# Editing an antibody Fv against a polymerase nucleotidyl transferase domain

The target is a polymerase nucleotidyl transferase domain-containing protein from Thermodesulfobacteriota.

Target sequence: MLKRYITELKDILIKLNPYKAILFGSSVSGDFTDESDLDLIVILEKNDMPRNFDERTHNYSWVKEFLKPLNNKVPMDIIVYTKPEWSNFMKADNSFTREVLEKGVVLI

Starting Fv, numbered sequentially along each chain: VH: QVQLEQSGAEVKKPGSSVKVSCKASGPGFELYVISWVRQAPGQGLEWMGRIFLLLDEINYAQKFQGRVTFTADKSTATSYMELRSLKSEDTAVYYCARIQNNGIIKSIDVWGLGTTVTVSS VL: DIVMTQSPLSLPVIPGEPASISCRSSQSLLDDVGFNYLDWYLQKPGQSPQLLIYLASRRYSGVPDRFSGSGSGTDFTLTISRVEAEDVGVYYCLQPTPGYPWTFGGGTKLEIK

Computed backbone of the complex, before any changes:
């Protein structure tokens, strides 16, 4: 059933038209099961750092509205970045960053 | 470690077809992006195309468009490349390879050993 | 299609000395986030190719640190700080940009003098 959710996710992402979207976590770590959460990073086509919490929350809420029909069917963990935030994430040297860059699956 | 095991050498006549298999060992085959690359004798590497198994997305290099078909059987963890209307110029080693499709990396990280296809009359 | 041009075609070297291989692309490989989509591969005699460097400058897992990559945009260089006998073979650059097709350079054969 996770493959059906992936197809629906791709259709939503085409409408959202992000710079990039990456599936990560247990759904892509080698055990692809129907019990897995959909863990997703969405990088927006935005060239600015959010200046405050309200801007960051707005970016997240905007993406979450697109994903709401799917998130009503399957648990999702959604991380939203602008391009500069994504660039900073890629420069960090921690275990989560390495997991995403080494094992994540790019959908767009 | 992921390994890609390819089918054995083939000798073919012009105008025929060849189908090369590529069996993956290891988990996660349904998430793979498989590329096919060929190398004529004494020549460089030539990209033929790729298939993203999760979404059934396929791109062929224009040179092969209409002559090549990529397929996969997820139950046996095997991908296939079929090249039709063979010519002597198609004599080459055919590699299957996995494209690492993660965060920022789109690189060919695992290569099969290659399948020699010889096209002669 | 993005044309990849390598030089030299053949590179005889003395063990222990440095070597450099050039790769030029017909279009910039630099993306909007600041990454250069350029890979380096080595094909040793009788073997399949193997990944050495990705994103122009990052060493793939298990690759010795004598290999380094540099460059940006359209001009890229692979450097081997001290060539060893096991480094012989043909080196290929590849542009794995988001567009298709992907294209390889013509190759550079590294040989021991």
């Amino acid at each position: 059933m996770l493959k059906r959710y992936i197809t629906e996710l791709k259709d939503i992402l085409i409408k959202l038209n992000p710079y990039k979207a990456i599936l990560f976590g247990s759904s892509v770590s080698g055990d692809f099961t129907d019990e897995s959460d959909l863990d997703l990073i969405v990088i927006l086509e935005k060239n600015d750092m959010p200046r405050n919490f309200d801007e960051r929350t707005h970016n997240y809420s905007w993406v979450k509205e697109f994903l709401k029909p799917l998130n009503n069917k399957v648990p999702m963990d959604i991380i939203v970045y602008t391009k500069p935030e994504w660039s900073n994430f890629m420069k960090a040297d921690n275990s989560f960053t390495r997991e995403v860059l080494e094992k994540g699956v790019v959908l767009i | 470690q992921v390994q890609l095991e390819q089918s054995g050498a083939e000798v073919k006549k012009p105008g025929s077809s060849v189908k090369v298999s590529c069996k993956a060992s290891g988990p996660g085959f349904e998430l793979y992006v498989i590329s096919w690359v060929r190398q004529a004798p004494g020549q460089g590497l030539e990209w033929m195309g790729r298939i993203f198994l999760l979404l059934d997305e396929i791109n062929y290099a224009q040179k092969f468009q209409g002559r090549v078909t990529f397929t996969a059987d997820k139950s046996t963890a095997t991908s296939y490349m079929e090249l039709r209307s063979l010519k002597s110029e198609d004599t080459a080693v055919y590699y299957c390879a996995r494209i690492q499709n993660n965060g920022i990396i789109k690189s060919i990280d695992v290569w099969g050993l290659g399948t020699t296809v010889t096209v002669s009359s | 299609d993005i044309v990849m041009t390598q030089s030299p075609l053949s590179l005889p070297v003395i063990p222990g000395e440095p070597a450099s291989i050039s790769c030029r692309s017909s279009q910039s490989l630099l993306d909007d986030v600041g990454f250069n989509y350029l890979d380096w591969y080595l094909q040793k005699p009788g073997q399949s190719p193997q990944l050495l460097i990705y994103l122009a400058s990052r060493r793939y897992s298990g690759v010795p640190d004598r290999f380094s990559g540099s460059g940006s945009g359209t001009d890229f260089t692979l450097t081997i700080s001290r060539v060893e006998a096991e480094d012989v073979g043909v080196y290929y650059c590849l542009q794995p940009t988001p567009g298709y097709p992907w294209t390889f350079g013509g190759g550079t054969k590294l040989e021991i003098k």

All structures and binding changes here are computed predictions, not laboratory measurements.

## 1. Heavy-chain L54Q/N102E/I105W and light-chain V33L

Heavy-chain Leu54 touches target Ile6, Asn102 hydrogen-bonds to the backbone of target Leu101 and Glu102, and Ile105 has no steady partner. Light-chain Val33 meets target Tyr19 and Lys83.

Once these edits are made, the predicted interaction is severely undermined. No reliable pose emerges. The new glutamate may repel target Glu102, but no edit is isolated.

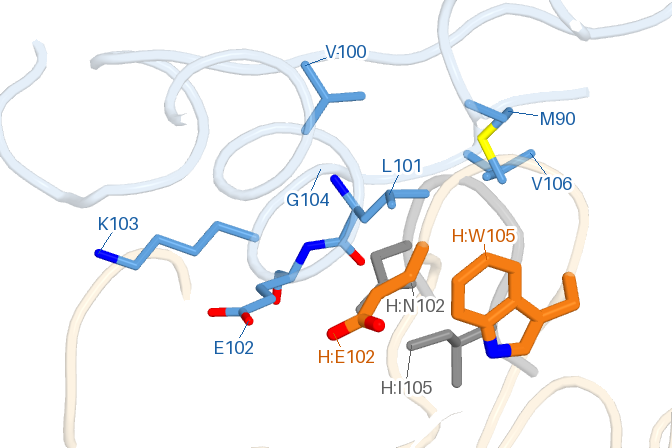
Heavy-chain N102E/I105W near target Leu101 and Glu102, with old side chains gray, new ones orange and target residues blue. Only one of the repeated predictions is pictured each time, with dashes for its possible hydrogen bonds; the discussion ignores those that don't recur across predictions.

## 2. Light-chain F35E

Phe35, in CDR-L1, rests against target Met90.

Neither the parent sequence, still the starting Fv, nor this variant is the better predicted binder, so the parent stays. Glu35 also reaches Met90, suggesting that the ring is dispensable.

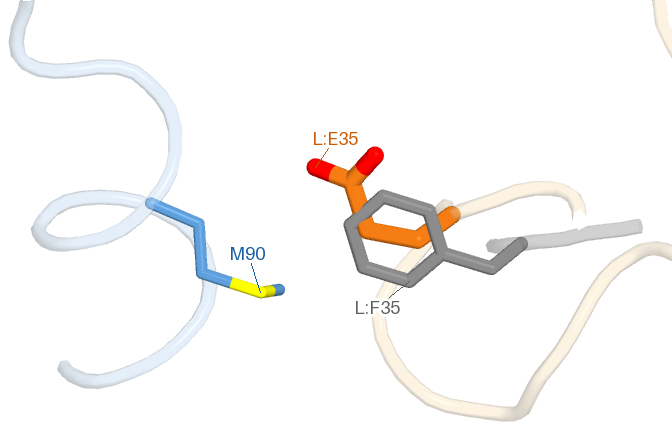
Light-chain F35E beside target Met90.

## 3. Heavy-chain N101F

Asn101, in CDR-H3, hydrogen-bonds to target strand residue Val106 through both backbone and side chain.

Modelled with the target, the variant seems a far weaker binder, with no dependable placement. Phenylalanine cannot replace the side-chain bond and may crowd the strand.

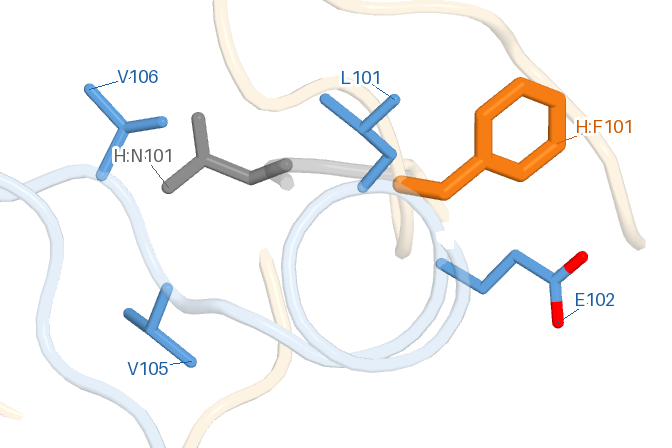
Heavy-chain N101F, overlaid on the parent pose, near target Val105 and Val106.

## 4. Heavy-chain N101D/G103D/I104L and light-chain V33I

Heavy-chain Asn101 bonds to target Val106, the Gly103 backbone bonds to target Lys20, and Ile104 touches target Met90 and Leu101. Light-chain Val33 meets target Tyr19 and Lys83.

These edits greatly weaken the predicted interaction, leaving the pose uncertain. Two new carboxylates beside a largely nonpolar surface are plausible culprits.

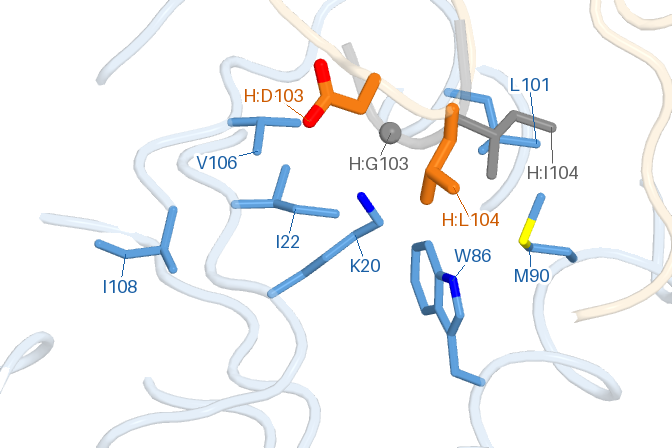
Heavy-chain G103D/I104L near target Lys20, Trp86 and Leu101.

## 5. Heavy-chain G103D and light-chain D32E

Heavy-chain Gly103 bonds to target Lys20, while light-chain Asp32 forms a salt bridge with target Lys83.

Of the two, the parent sequence is by far the better predicted binder. The variant finds no convincing pose. D32E preserves charge, so suspicion falls on burying Asp103, though neither edit is tested alone.

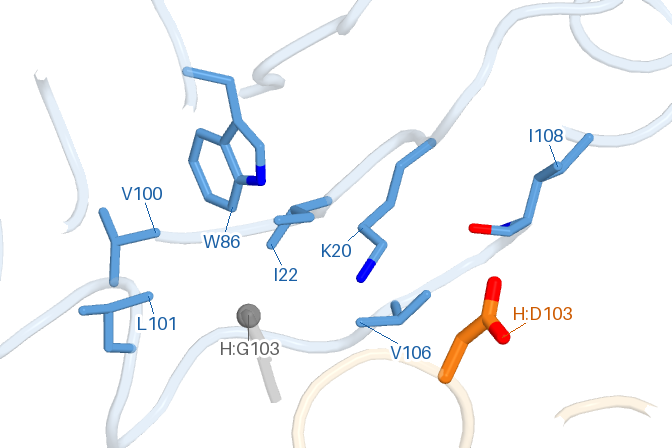
Heavy-chain G103D, overlaid on the parent pose, near target Lys20, Ile22 and Trp86.

## 6. Heavy-chain G103P

Gly103 offers target Lys20 a backbone hydrogen bond but has no side chain for packing.

In the model, this variant appears to bind more strongly, and it becomes the parent sequence. Pro103 nestles among target Ile22, Trp86, Val100, Leu101, Gly104 and Val106. Filling this hydrophobic pocket, and perhaps stiffening the loop, apparently outweighs hydrogen bonds lost at heavy-chain positions 101 to 103.

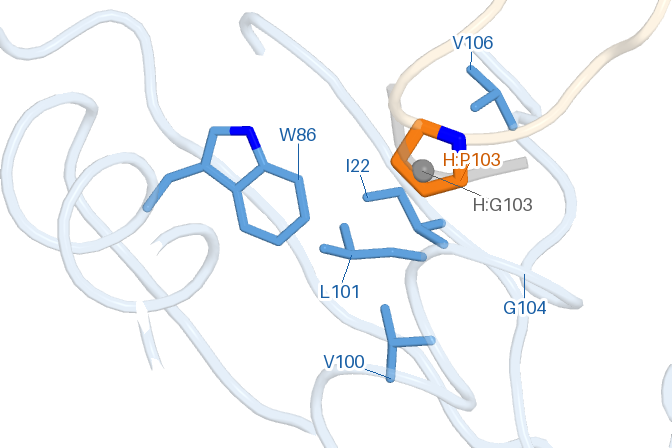
Heavy-chain G103P among target Ile22, Trp86, Val100, Leu101 and Val106.

## 7. Heavy-chain L31W/L55F/I104P and light-chain F35M

Heavy-chain Leu31 touches target Val28, Leu55 touches target Ile6, Lys10 and Leu107, and Ile104 touches target Leu101. Light-chain Phe35 meets target Met90.

With these edits, predicted binding is essentially preserved, and the parent stays. Trp31 spreads across target Leu2, Leu23, Val28, Phe32 and their neighbours, while heavy-chain Phe52 loses target Val105. Broader contact need not bring a net gain.

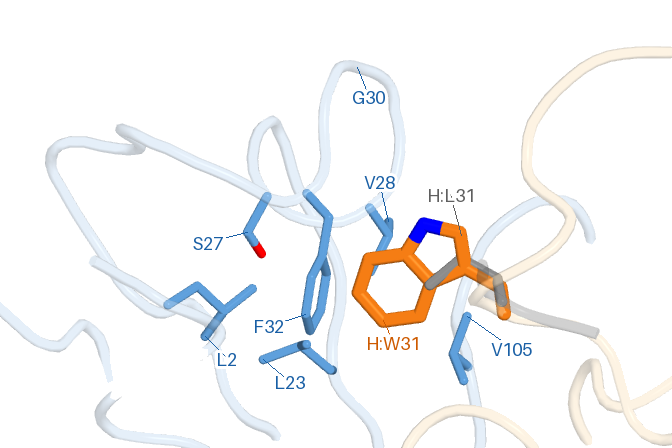
Heavy-chain L31W near target Leu2, Leu23, Val28 and Phe32.

## 8. Heavy-chain N101S/N102S/P103V/I104F

Asn101 bonds to target Val106, Asn102 grazes the surface around target Glu102, Pro103 fills the pocket, and Ile104 touches target Leu101.

Between parent and variant, the prediction strongly favors the parent. Val103 keeps most pocket contacts, but Ser101 loses the Val106 bond. That loss, or a looser loop without proline, may be responsible.

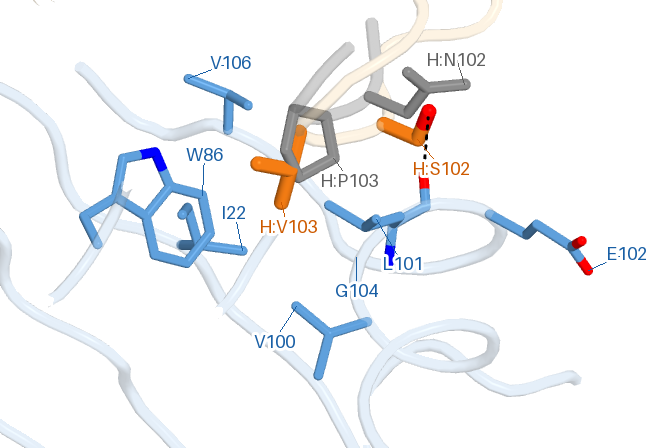
Heavy-chain N102S/P103V near target Trp86, Leu101 and Glu102.

## 9. Heavy-chain F52Y/L55F

In CDR-H2, Phe52 lies against target Val105 and Leu107, and Leu55 against target Ile6, Lys10 and Leu107.

The modelled variant is seemingly a stronger binder and becomes the parent sequence. The pose shifts: Tyr52 hydrogen-bonds to the backbone of target Val106 and Leu107, while Phe55 meets target Lys10, Ile14 and Ile108. The added hydroxyl plausibly anchors the strand, although the edits are not separated.

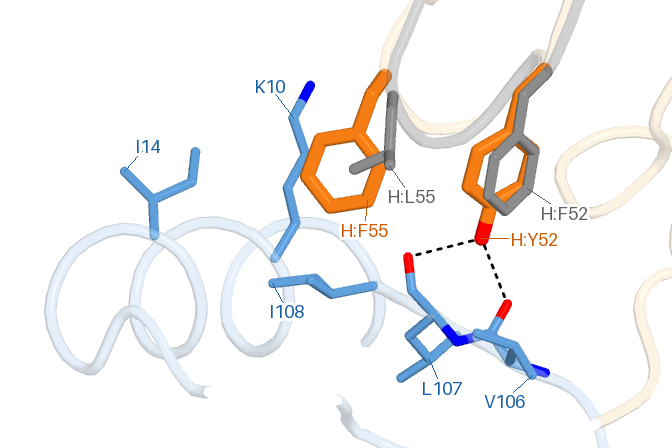
Heavy-chain F52Y/L55F near target Lys10, Val106 and Leu107, with the old binder overlaid on the new pose.

## 10. Heavy-chain L31F/Q100R

Leu31, in CDR-H1, now sits against target Leu2 and Ile6. Gln100 has no consistent contact.

Once both edits are made, predicted binding falls sharply. Phe31 moves to target Val28 and Val105, Arg100 only brushes target Glu102, and heavy-chain Tyr52 loses target Leu107. The ring at position 31 may favor a poorer pose.

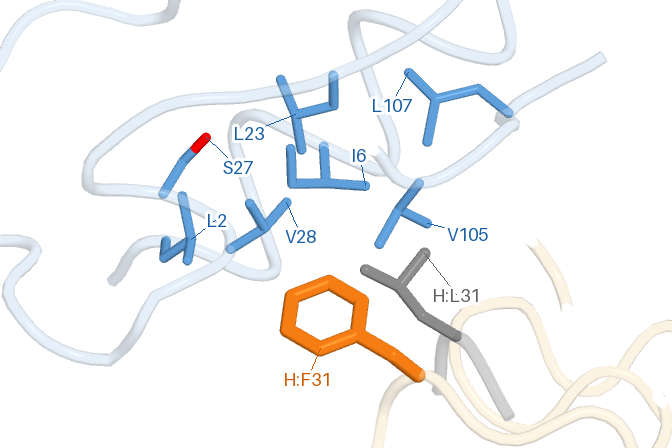
Heavy-chain L31F near target Leu2, Ile6, Val28 and Val105.

## 11. Heavy-chain E30Y/Y52K/P103R and light-chain F35P

Heavy-chain Glu30 grazes target Lys3, Tyr52 bonds to the target strand, and Pro103 occupies the pocket. Light-chain Phe35 skims target Met90.

Of the pair, the parent sequence is expected to bind much better. In a shifted pose, Lys52 loses the strand bonds and Arg103 approaches the like charge of target Lys20. Both changes probably hurt.

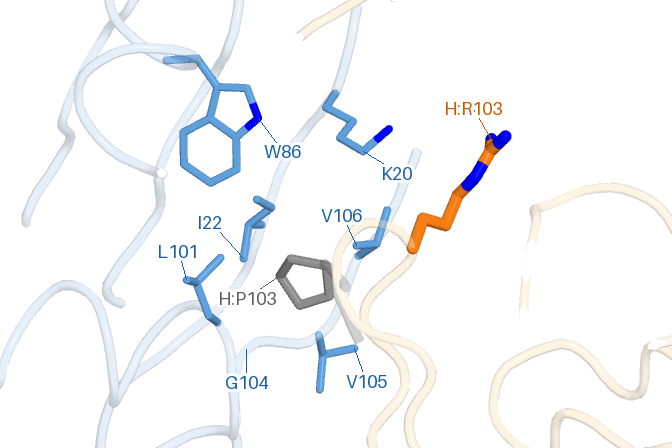
Heavy-chain P103R near target Lys20, Ile22 and Val106.

## 12. Heavy-chain Y52D/I104G

Tyr52 bonds to target Val106 and Leu107, and Ile104 covers target Leu101.

This variant looks like a far weaker binder in the model and has no trustworthy pose. Aspartate is probably too short to replace tyrosine, and glycine gives up nonpolar packing.

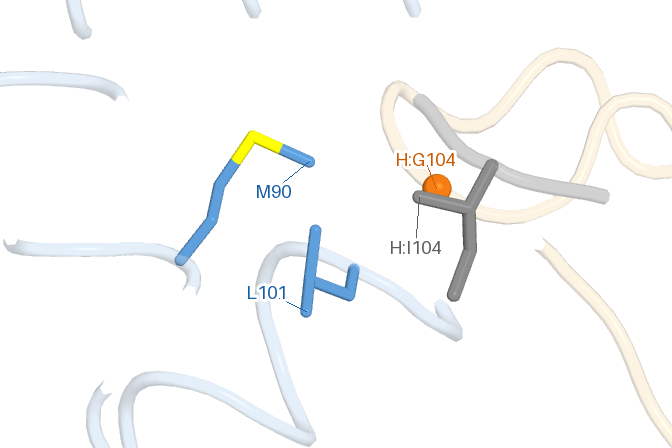
Heavy-chain I104G near target Met90 and Leu101.

## 13. Heavy-chain F55L/Q100R/N102T/D109G

Phe55 touches target Lys10, Ile14 and Ile108. Asn102 bonds to the backbone of target Leu101, Glu102 and Gly104. Gln100 and Asp109 lack steady partners.

These edits strengthen the predicted interaction, giving a new parent sequence. Thr102 keeps the Leu101 bond and packs against target Glu102 and Lys103, while heavy-chain Pro103 regains target Trp86 and Val100. Better loop seating may explain the gain, but no edit can claim it alone. Arg100 is evidently tolerated here, pointing toward L31F as the problem in design 10.

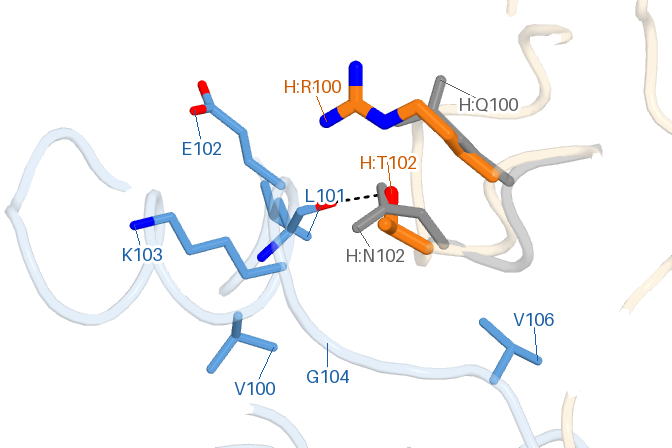
Heavy-chain Q100R/N102T near target Leu101, Glu102 and Lys103.

## 14. Heavy-chain L31D

Leu31 rests on target helix residues Leu2 and Ile6.

Of the two sequences, the parent is the much better predicted binder. Asp31 makes no lasting contact, the pose shifts, and heavy-chain Tyr52 loses target Leu107 despite new salt bridges elsewhere. A carboxylate presumably cannot hold this nonpolar patch.

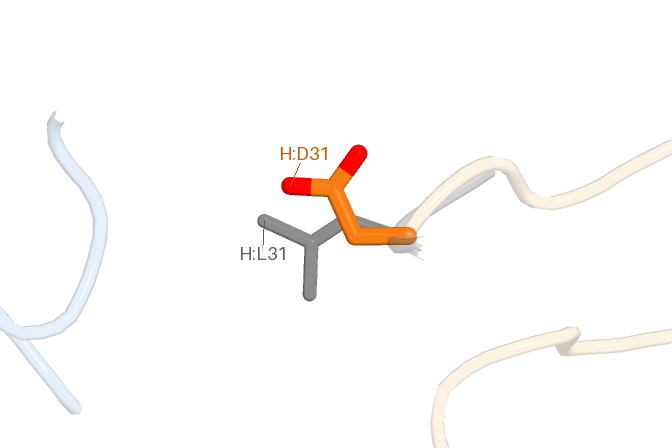
Heavy-chain L31D, with the old binder overlaid on the new pose and no target residue close enough to draw.

## 15. Heavy-chain E30D/L31I/K106Y and light-chain D32S

Heavy-chain Leu31 packs against target Leu2 and Ile6, while Glu30 grazes target Lys3 and Ile6, and Lys106 grazes target Val106. Light-chain Asp32 skims target Lys91.

Modelled in complex, the variant appears far weaker. Ser32 bonds to target Lys83, but the pose moves and Ile31 leaves the helix. Leucine's shape may matter, although the other edits cloud that inference.

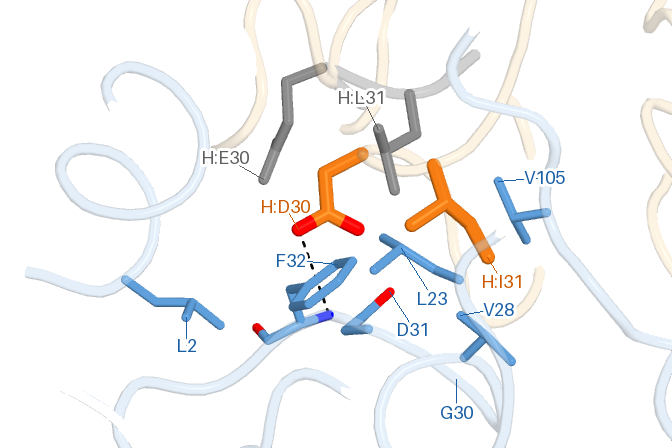
Heavy-chain E30D/L31I near target Leu2, Val28 and Val105.

## What the target wants

Design 13 is the best overall, with a confidently modelled interface and far better predicted binding than the start. It carries heavy-chain F52Y/Q100R/N102T/G103P/D109G.

Final sequence: VH: QVQLEQSGAEVKKPGSSVKVSCKASGPGFELYVISWVRQAPGQGLEWMGRIYLLLDEINYAQKFQGRVTFTADKSTATSYMELRSLKSEDTAVYYCARIRNTPIIKSIGVWGLGTTVTVSS VL: DIVMTQSPLSLPVIPGEPASISCRSSQSLLDDVGFNYLDWYLQKPGQSPQLLIYLASRRYSGVPDRFSGSGSGTDFTLTISRVEAEDVGVYYCLQPTPGYPWTFGGGTKLEIK

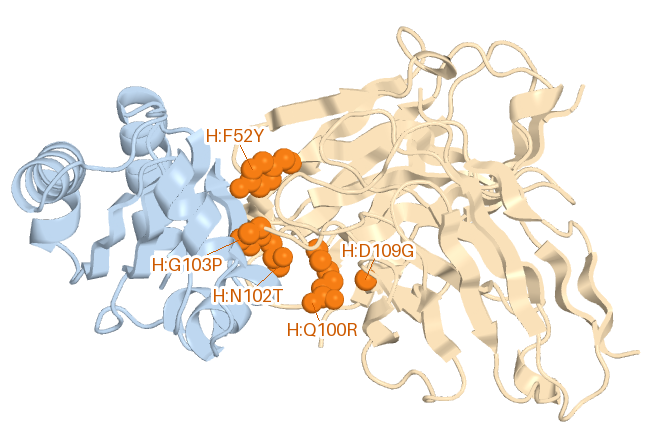
The final complex, with the target pale blue, the binder pale orange and side chains that differ from the start as orange spheres.

The predictions favor proline at heavy-chain 103, filling the pocket around target Ile22, Trp86 and Val106. This is the only gain traced to a single edit. Around it, they favor heavy-chain Asn101 and Tyr52 bonding to the target strand at Val106 and Leu107, and a small polar residue such as Thr102 bonding to the target Leu101 backbone.

Nonpolar packing completes the heavy-chain interface: Leu31 on target Leu2 and Ile6, Leu54 on target Ile6, Lys10 and Leu107, and Ile104 on target Leu101. Light-chain Val33 touches target Met90, and light-chain Arg58 pairs with target Glu102.

The predictions disfavor aspartate at heavy-chain 31 and phenylalanine at 101. Less certainly, since other edits came along, they disfavor charge at heavy-chain 52 or 103.